# A nanobody against a DUF3006 domain-containing protein

The surface this nanobody covers combines an exposed strand, a neighbouring helix and the tail of its target, a DUF3006 domain-containing protein from unclassified Halobacteriales. All structures and effects on binding described here come from computation, not experiment.

Target sequence: MVQCWLVERDYGSRNLITLVYATPDGEREHRKEIPVTAIRNGAVTVTAAKAIDETDLTAAADPDRYRQEIERLRDEHEPDDTL

Starting nanobody: QVQLVESGGGLVQAGDSLRLSCAASGRTSSIYSVAWFRQAPGKEREFVAAINLYRGTTYYADSVRGRFTISKDNAKNTVNLRMNSLKSEDTAIYYCAADLFWHSDWGDASDLIDYWGQGTQVTVSS

This is the structural model for those sequences.
């Protein structure tokens, strides 16, 4: 389990939200599409950070930007903060 | 709760410039994007410009690209829309919008926006 931080919140195709959580060094990510209704009805909580199993991580799309965003997120939020 | 207040609207002549500001208050740390929409009388609200508050990415409707600039002022905690080369077709009520997400299709995002301001009137006379 690795603590990963929310670096992307994109409303993409109709009714789907892409959430990306990245490792603190910015090098690995967990990318998932979720129905927006799952967020609105509380089935999924969007938190500043999440513990992610290392086997679910892949190479990050934008390592340098993610690392910089995580530094800002950690200054402004506790891991369990709901966004 | 997030509250948005627009300012800077008014009556100007075609060719003039105008700067709108959007001030946010309340639980603003969760906001990811800010956008401007506008609505002319008898028409649907339409997208104008958006900025991603974390990545700095901007996006513009085709009708305003090259004339309008959206930017963030961190010192004042505002998002501004600088409008140059105004035309009569830019006459509308301009609304600030704030959202928890960035949208890949801003043209269809109006129904999905979390927070709206009350609007500020911009009138461009010929």
């Amino acid at each position: 389990m690795v603590q990963c931080w929310l670096v992307e919140r994109d409303y993409g195709s109709r009714n789907l939200i892409t959430l990306v959580y990245a490792t603190p060094d910015g090098e690995r990510e967990h990318r998932k599409e979720i129905p927006v209704t799952a967020i609105r009805n509380g089935a999924v909580t969007v938190t500043a950070a999440k513990a992610i199993d290392e086997t679910d991580l892949t190479a990050a799309a934008d390592p340098d930007r993610y690392r910089q965003e995580i530094e800002r997120l950690r200054d402004e939020h506790e891991p369990d903060d709901t966004l | 709760q997030v509250q948005l207040v627009e300012s800077g609207g008014g009556l100007v002549q075609a060719g003039d410039s105008l700067r709108l500001s959007c001030a946010a208050s309340g639980r603003t740390s969760s906001i990811y994007s800010v956008a401007w929409f506008r609505q002319a009388p008898g028409k649907e609200r339409e997208f104008v410009a958006a900025i991603n508050l974390y990545r700095g990415t901007t996006y513009y409707a085709d009708s305003v690209r090259g004339r309008f600039t959206i930017s963030k002022d961190n010192a004042k905690n505002t998002v501004n829309l600088r409008m140059n080369s105004l035309k009569s077709e830019d006459t509308a009520i301009y609304y600030c919008a704030a959202d928890l997400f960035w949208h890949s299709d801003w043209g269809d995002a109006s129904d999905l926006i979390d927070y709206w301001g009350q609007g500020t009137q911009v009138t461009v006379s010929s």

Residues are numbered sequentially along each chain, without an antibody numbering scheme. Every substitution is in the nanobody, and each design is compared with the current lead, the best design up to that point.

## 1. F101E

What happens when Phe101 in CDR3 becomes glutamate?

F101E is predicted to be severely damaging. The original ring rests against the target's Arg9, Tyr11 and Ile17, whereas the variant cannot be placed reliably on the target. A charged carboxylate is probably a poor replacement for a broad nonpolar face here, even with an arginine nearby.

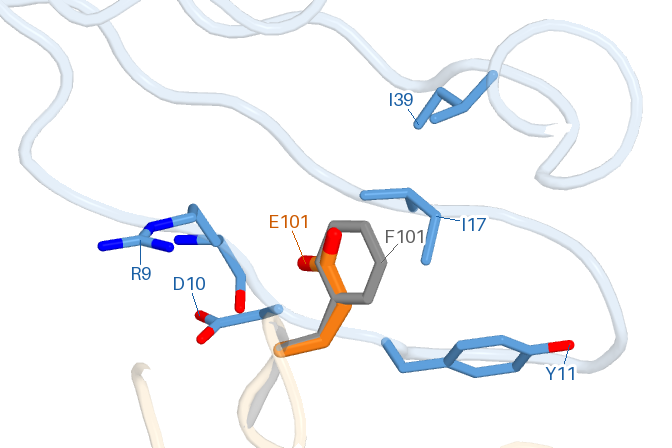
F101E overlaid on the earlier pose near target Arg9, Tyr11 and Ile17, with the old side chain gray, the new one orange and target residues blue. These views use one predicted model apiece and draw its polar contacts as dashes; only those that persist from model to model count as bonds in the text.

## 2. S30D

How does aspartate fare in place of Ser30 in CDR1?

The substitution is predicted to be damaging. Ser30 hydrogen-bonds through its backbone to the target's Arg9 and lies against Leu83 in the target's tail. The variant's position on the target is uncertain, so there are no new contacts to explain the loss.

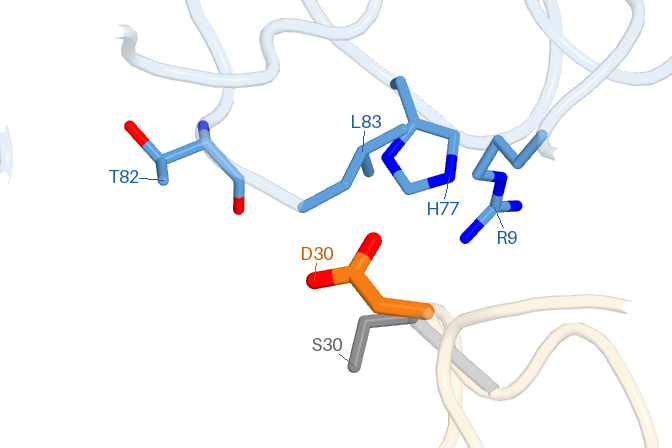
S30D overlaid on the earlier pose near target Arg9, His77, Thr82 and Leu83.

## 3. S110T

What does an extra methyl group do at position 110 in CDR3?

S110T is predicted to be advantageous, and this design becomes the current lead. Neither serine nor threonine touches the target consistently, so contacts do not account for the gain.

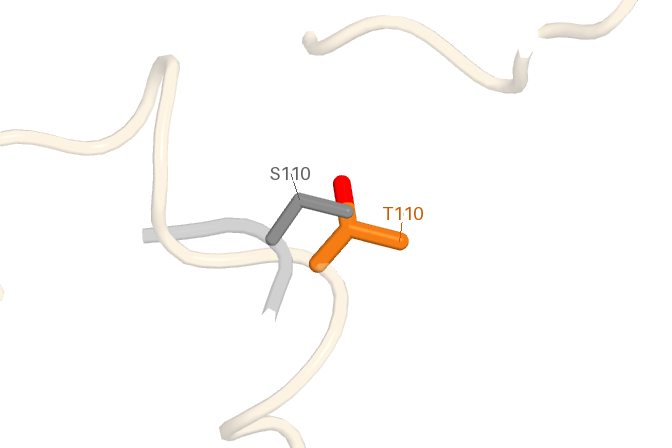
S110T, with no target residue close enough to be drawn.

## 4. Y54S, F101Y and G107Y

What follows from combining Y54S in CDR2 with F101Y and G107Y in CDR3?

Together they are predicted to be highly advantageous, and all three pass into the current lead. Tyr54 lies against Glu69, Arg72 and Leu73 on the target helix, while the smaller serine hydrogen-bonds to Arg65 and Glu69, a polar pairing that plausibly suits this charged face. Tyr101 keeps the phenylalanine's packing partners, and position 107 has no lasting contact either way.

In CDR1, Arg27 trades its bond to the target's Thr82 for hydrogen bonds to Glu76 and His77 and a salt bridge to Asp81. No single substitution can be credited with the gain.

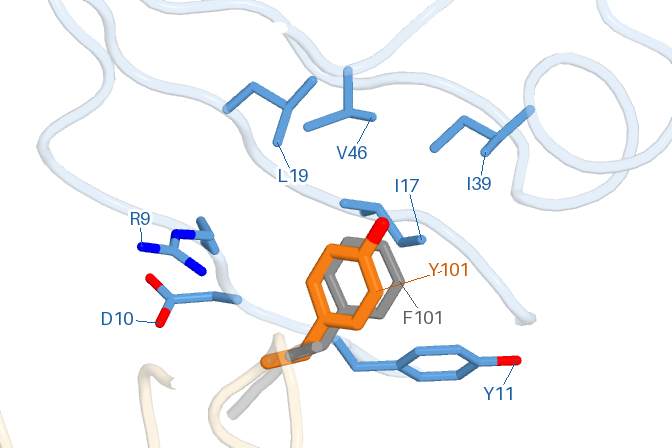
F101Y near target Arg9, Tyr11, Ile17 and Leu19.

## 5. H103F, S104R and D108N

How does CDR3 respond to H103F, S104R and D108N together?

The prediction is that they are severely damaging. In the current lead, His103 leans on the target's Tyr11, Ser104 pairs with that residue backbone to backbone, and Asp108 has no regular partner. The variant has no dependable placement. Disruption around Tyr11 is plausible, but the three effects cannot be separated.

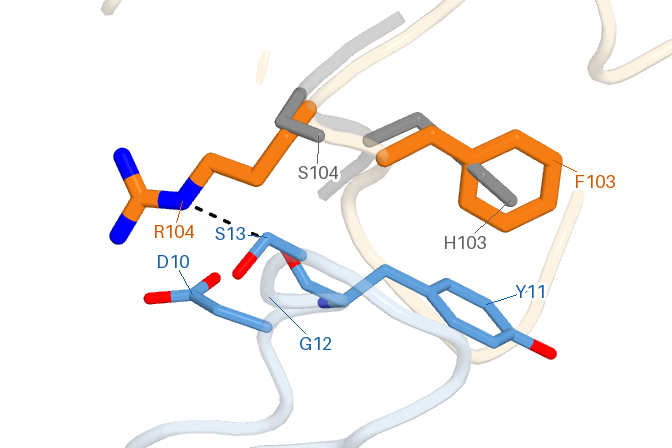
S104R and H103F near target Asp10, Tyr11, Gly12 and Ser13.

## 6. S29I

What is the effect of isoleucine at position 29 in CDR1?

S29I is predicted to be strongly damaging. Ser29 sits against the target's Arg72 and Glu76, bonding to both through its backbone and to Glu76 and His77 through its side chain. Isoleucine only grazes Glu76, and neighbouring Arg27 and Thr28 also lose hydrogen bonds. A bulky group with no hydroxyl seems unable to settle into this polar spot.

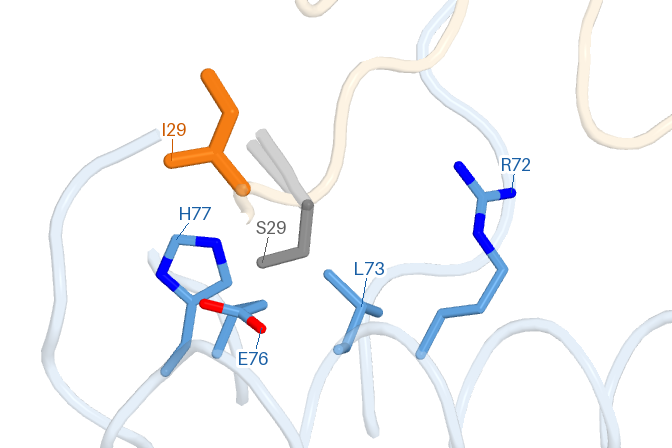
S29I near target Arg72, Leu73, Glu76 and His77.

## 7. S30D, S104R and Y107E

What comes of pairing S30D with the CDR3 substitutions S104R and Y107E?

This combination is predicted to be very damaging. Asp30 keeps the backbone bond to the target's Arg9 and adds a bond to His77, Arg104 keeps the backbone pairing with Tyr11, and position 107 still has no steady partner. The visible losses fall on the nanobody's Arg27, which lets go of Glu76, His77 and Asp81. This design alone cannot show which substitution is responsible.

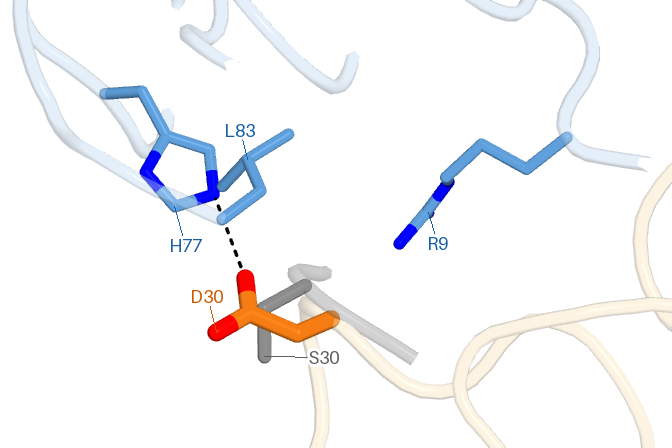
S30D near target Arg9, His77 and Leu83.

## 8. S30D

What does S30D do by itself in the current lead?

Alone, it is predicted to be severely damaging, so it could account for much of the previous result. Asp30 again retains the bond to the target's Arg9 and gains one to His77. However, the nanobody's Arg27 loses its bond to Glu76, Ser29 comes away from Arg72, and Leu100 leaves Leu83. One added hydrogen bond apparently does not pay for unsettling the surrounding contacts.

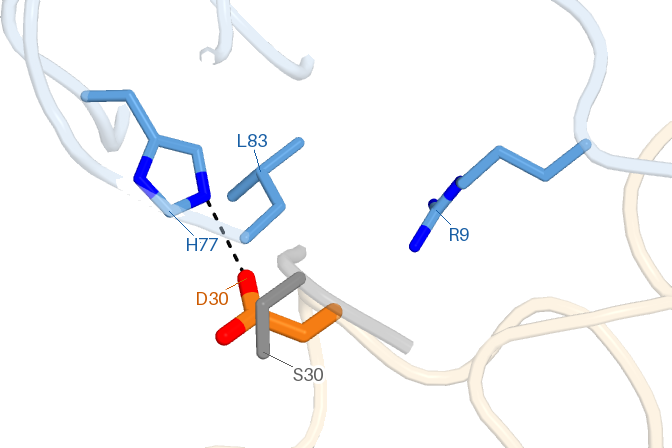
S30D beside target Arg9, His77 and Leu83.

## 9. D99S

How does replacing Asp99 in CDR3 with serine affect the design?

D99S is predicted to be advantageous and joins the current lead. Position 99 has no persistent target contact in either form. In CDR1, Arg27 exchanges its hydrogen bonds to the target's Glu76 and His77 for packing against His77, and Ser29 gains contact with Leu73. Removing a negative charge may help against this acidic protein, or may adjust the loops, but any effect appears indirect.

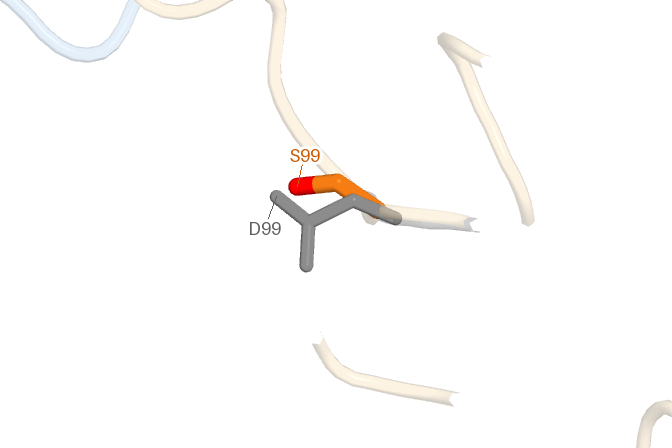
D99S, with no target residue near enough to be shown.

## 10. S54T

What happens when Ser54 in CDR2 becomes threonine?

This conservative substitution is predicted to be damaging. Serine hydrogen-bonds to the target's Arg65 and Glu69, while threonine merely rests against Glu69. The nanobody's Tyr32 gains a bond to the Arg9 backbone, but Arg27 and Thr28 lose contacts, including the salt bridge to Asp81. The added methyl may keep the hydroxyl from facing its partners.

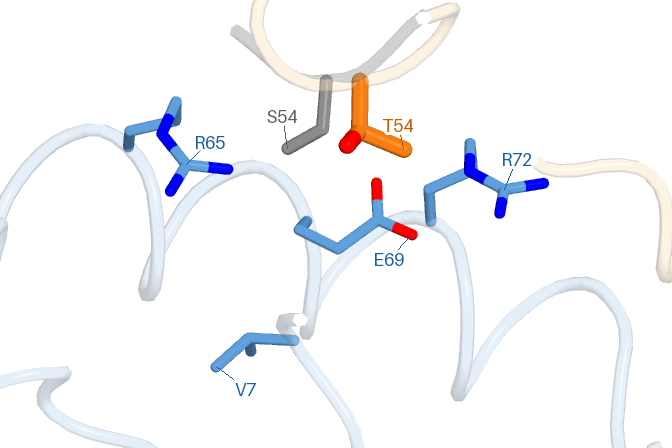
S54T near target Val7, Arg65, Glu69 and Arg72.

## 11. S30D

How does S30D behave with Ser99 in place?

Once more it is predicted to be severely damaging. Asp30 preserves the backbone bond to the target's Arg9 and adds one to His77. The nanobody's Arg27 leaves His77 and Asp81 for the Thr82 backbone, and Thr28 loses its bond to Glu76. A carboxylate in the vicinity of the target's Glu76 and Asp81 may push CDR1 out of its preferred position.

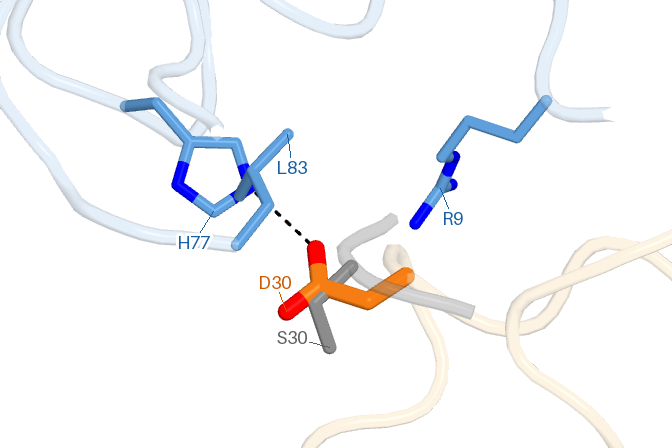
S30D with target Arg9, His77 and Leu83.

## 12. L100I, Y101T and H103A

What is the result of making L100I, Y101T and H103A together in CDR3?

The set is predicted to be highly damaging. Leu100 bonds through its backbone to the target's Arg9 and packs against Leu83, whereas isoleucine only brushes Arg9. Thr101 keeps Ile17 but no longer covers Arg9 or Tyr11, although Ala103 still touches Tyr11. The nanobody's Asp111 gains a backbone bond to Arg40, while CDR1 loses several contacts. Thinner coverage of the strand is a likely cause, though no one substitution is isolated.

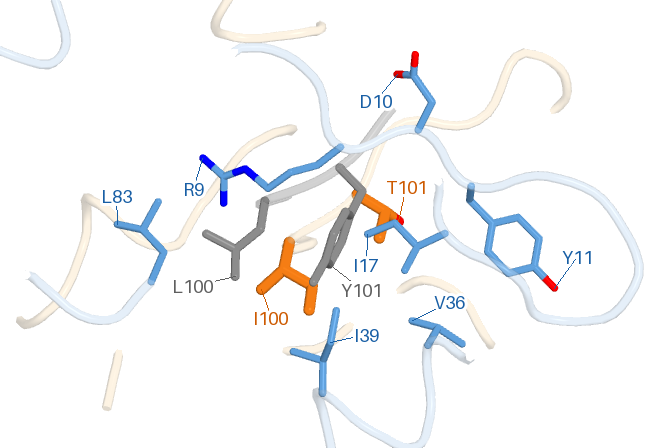
Y101T and L100I near target Arg9, Tyr11, Ile17 and Leu83.

## 13. S104E, D108N and T110N

How do S104E, D108N and T110N fare as a group in CDR3?

They are predicted to be tolerated, with essentially no change, and the current lead stays. Like serine, Glu104 pairs with the backbone of the target's Tyr11 and packs against Gly12, but its side chain bonds to the backbone of Ser13 instead of Tyr11. Positions 108 and 110 still lack steady contacts. Position 104 seems able to hold a longer polar side chain when the backbone pairing survives.

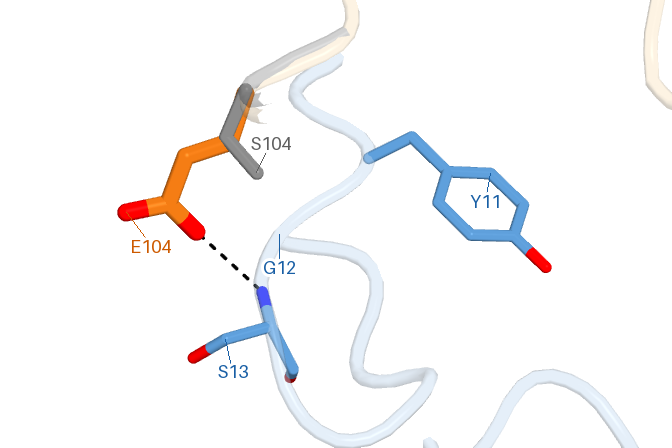
S104E near target Tyr11, Gly12 and Ser13.

## 14. S104G

What if position 104 has no side chain at all?

S104G is predicted to be damaging. Serine's hydrogen bonds to the target's Tyr11 and its packing against Gly12 give way to a faint contact with Tyr11, and Arg27 and Ser29 in CDR1 also lose contacts. Glycine can form backbone bonds in principle, so its greater flexibility may be what loosens the pairing.

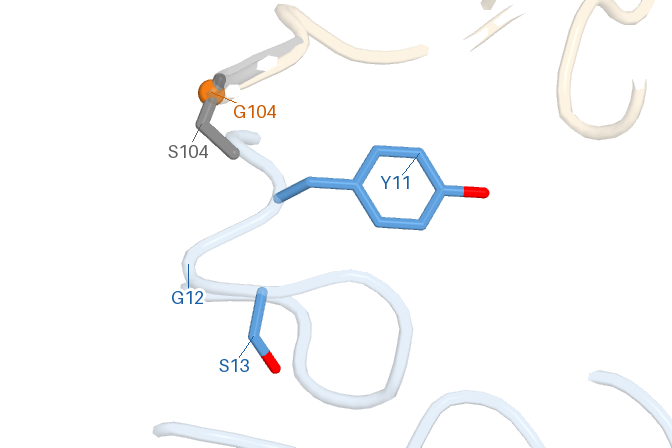
S104G near target Tyr11, Gly12 and Ser13.

## 15. R55W

Arg55 in CDR2 forms a salt bridge with the target's Glu8 but also lies against the like-charged Arg65, so what does tryptophan do there?

R55W is predicted to be damaging. Tryptophan packs against the target's Glu8, Arg65 and Tyr66 and forms hydrogen bonds with Val7 and Arg65, while the nanobody's Ser54, Trp102 and Ser104 gain contacts too. Yet the Glu8 salt bridge disappears, as do the Arg27 salt bridge to Asp81 and the Thr28 bond to Glu76. These losses seem to outweigh both the new contacts and the relief of charge repulsion.

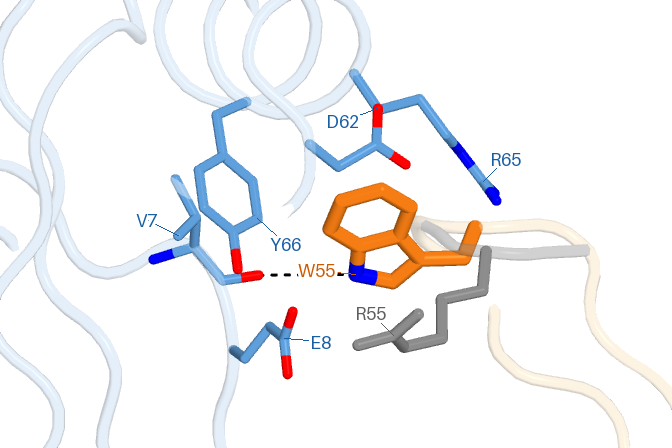
R55W near target Val7, Glu8, Arg65 and Tyr66.

## 16. S29G

How does glycine compare with serine at position 29?

Glycine is predicted to be damaging. Ser29 engages the target's Arg9, Arg72, Leu73, Glu76 and His77, but Gly29 keeps only a backbone bond to Glu76. The nanobody's Tyr32 also loses its bond to Val7. Taken with S29I, this suggests that the site calls for a hydroxyl as well as small size.

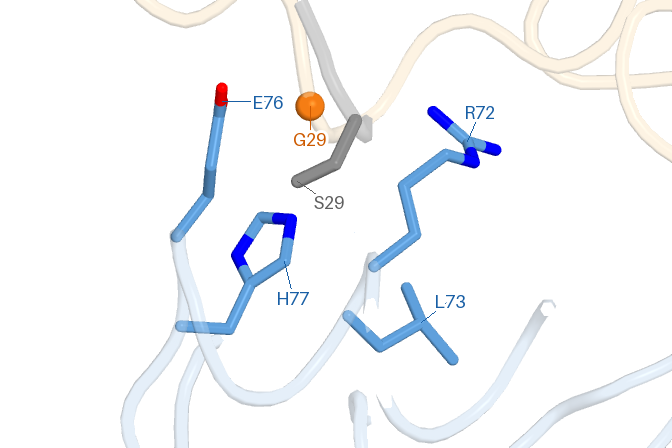
S29G near target Arg72, Leu73, Glu76 and His77.

## 17. Y101L

What does leucine do in place of Tyr101 in CDR3?

Y101L is predicted to be severely damaging. Leucine touches the same target residues, Arg9, Tyr11 and Ile17, although the nanobody's His103 loses its packing against Tyr11. The contacts explain little of so large a drop. A flat aromatic ring probably fits against the arginine and tyrosine in a way that a branched aliphatic group cannot.

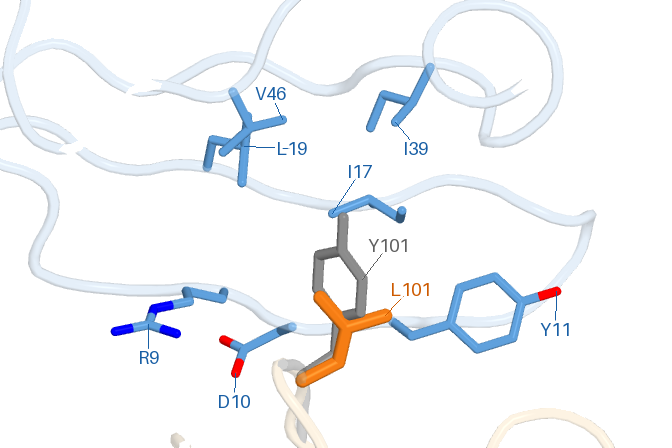
Y101L near target Arg9, Tyr11, Ile17 and Leu19.

## What this target wants from a binder

The best overall is design 9, which carries Y54S, D99S, F101Y, G107Y and S110T. Its interface is modelled with confidence, and it is predicted to bind far better than the starting nanobody.

Final sequence: QVQLVESGGGLVQAGDSLRLSCAASGRTSSIYSVAWFRQAPGKEREFVAAINLSRGTTYYADSVRGRFTISKDNAKNTVNLRMNSLKSEDTAIYYCAASLYWHSDWYDATDLIDYWGQGTQVTVSS

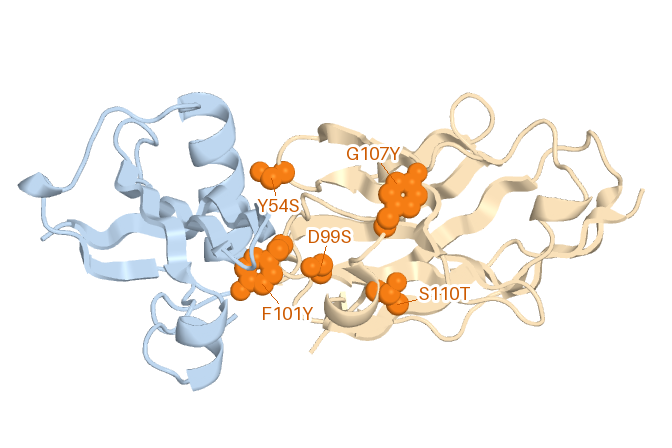
The whole final complex, with the target pale blue, the nanobody pale orange and the side chains that differ from the start as orange spheres.

Along the target strand, the predictions favor a CDR3 that pairs with the backbone of Arg9 and Tyr11 through Trp102 and Ser104, supported by packing from Leu100, His103 and Leu112. They favor an aromatic ring at nanobody position 101, and serine or possibly glutamate at 104.

Against the helix and tail, they favor small polar side chains at nanobody positions 29, 30 and 54, with serine preferred at each. Arg55 pairs with the target's Glu8 and is worth keeping, while Arg27 pairs with Asp81 but is never itself substituted. Ser99 and Thr110 are favored despite making no steady contact.

The predictions argue against aspartate at nanobody position 30, isoleucine or glycine at 29, threonine at 54, tryptophan at 55, glycine at 104 and non-aromatic residues at 101. They also disfavor gaining a local contact at the expense of CDR1's wider hold on the helix and tail.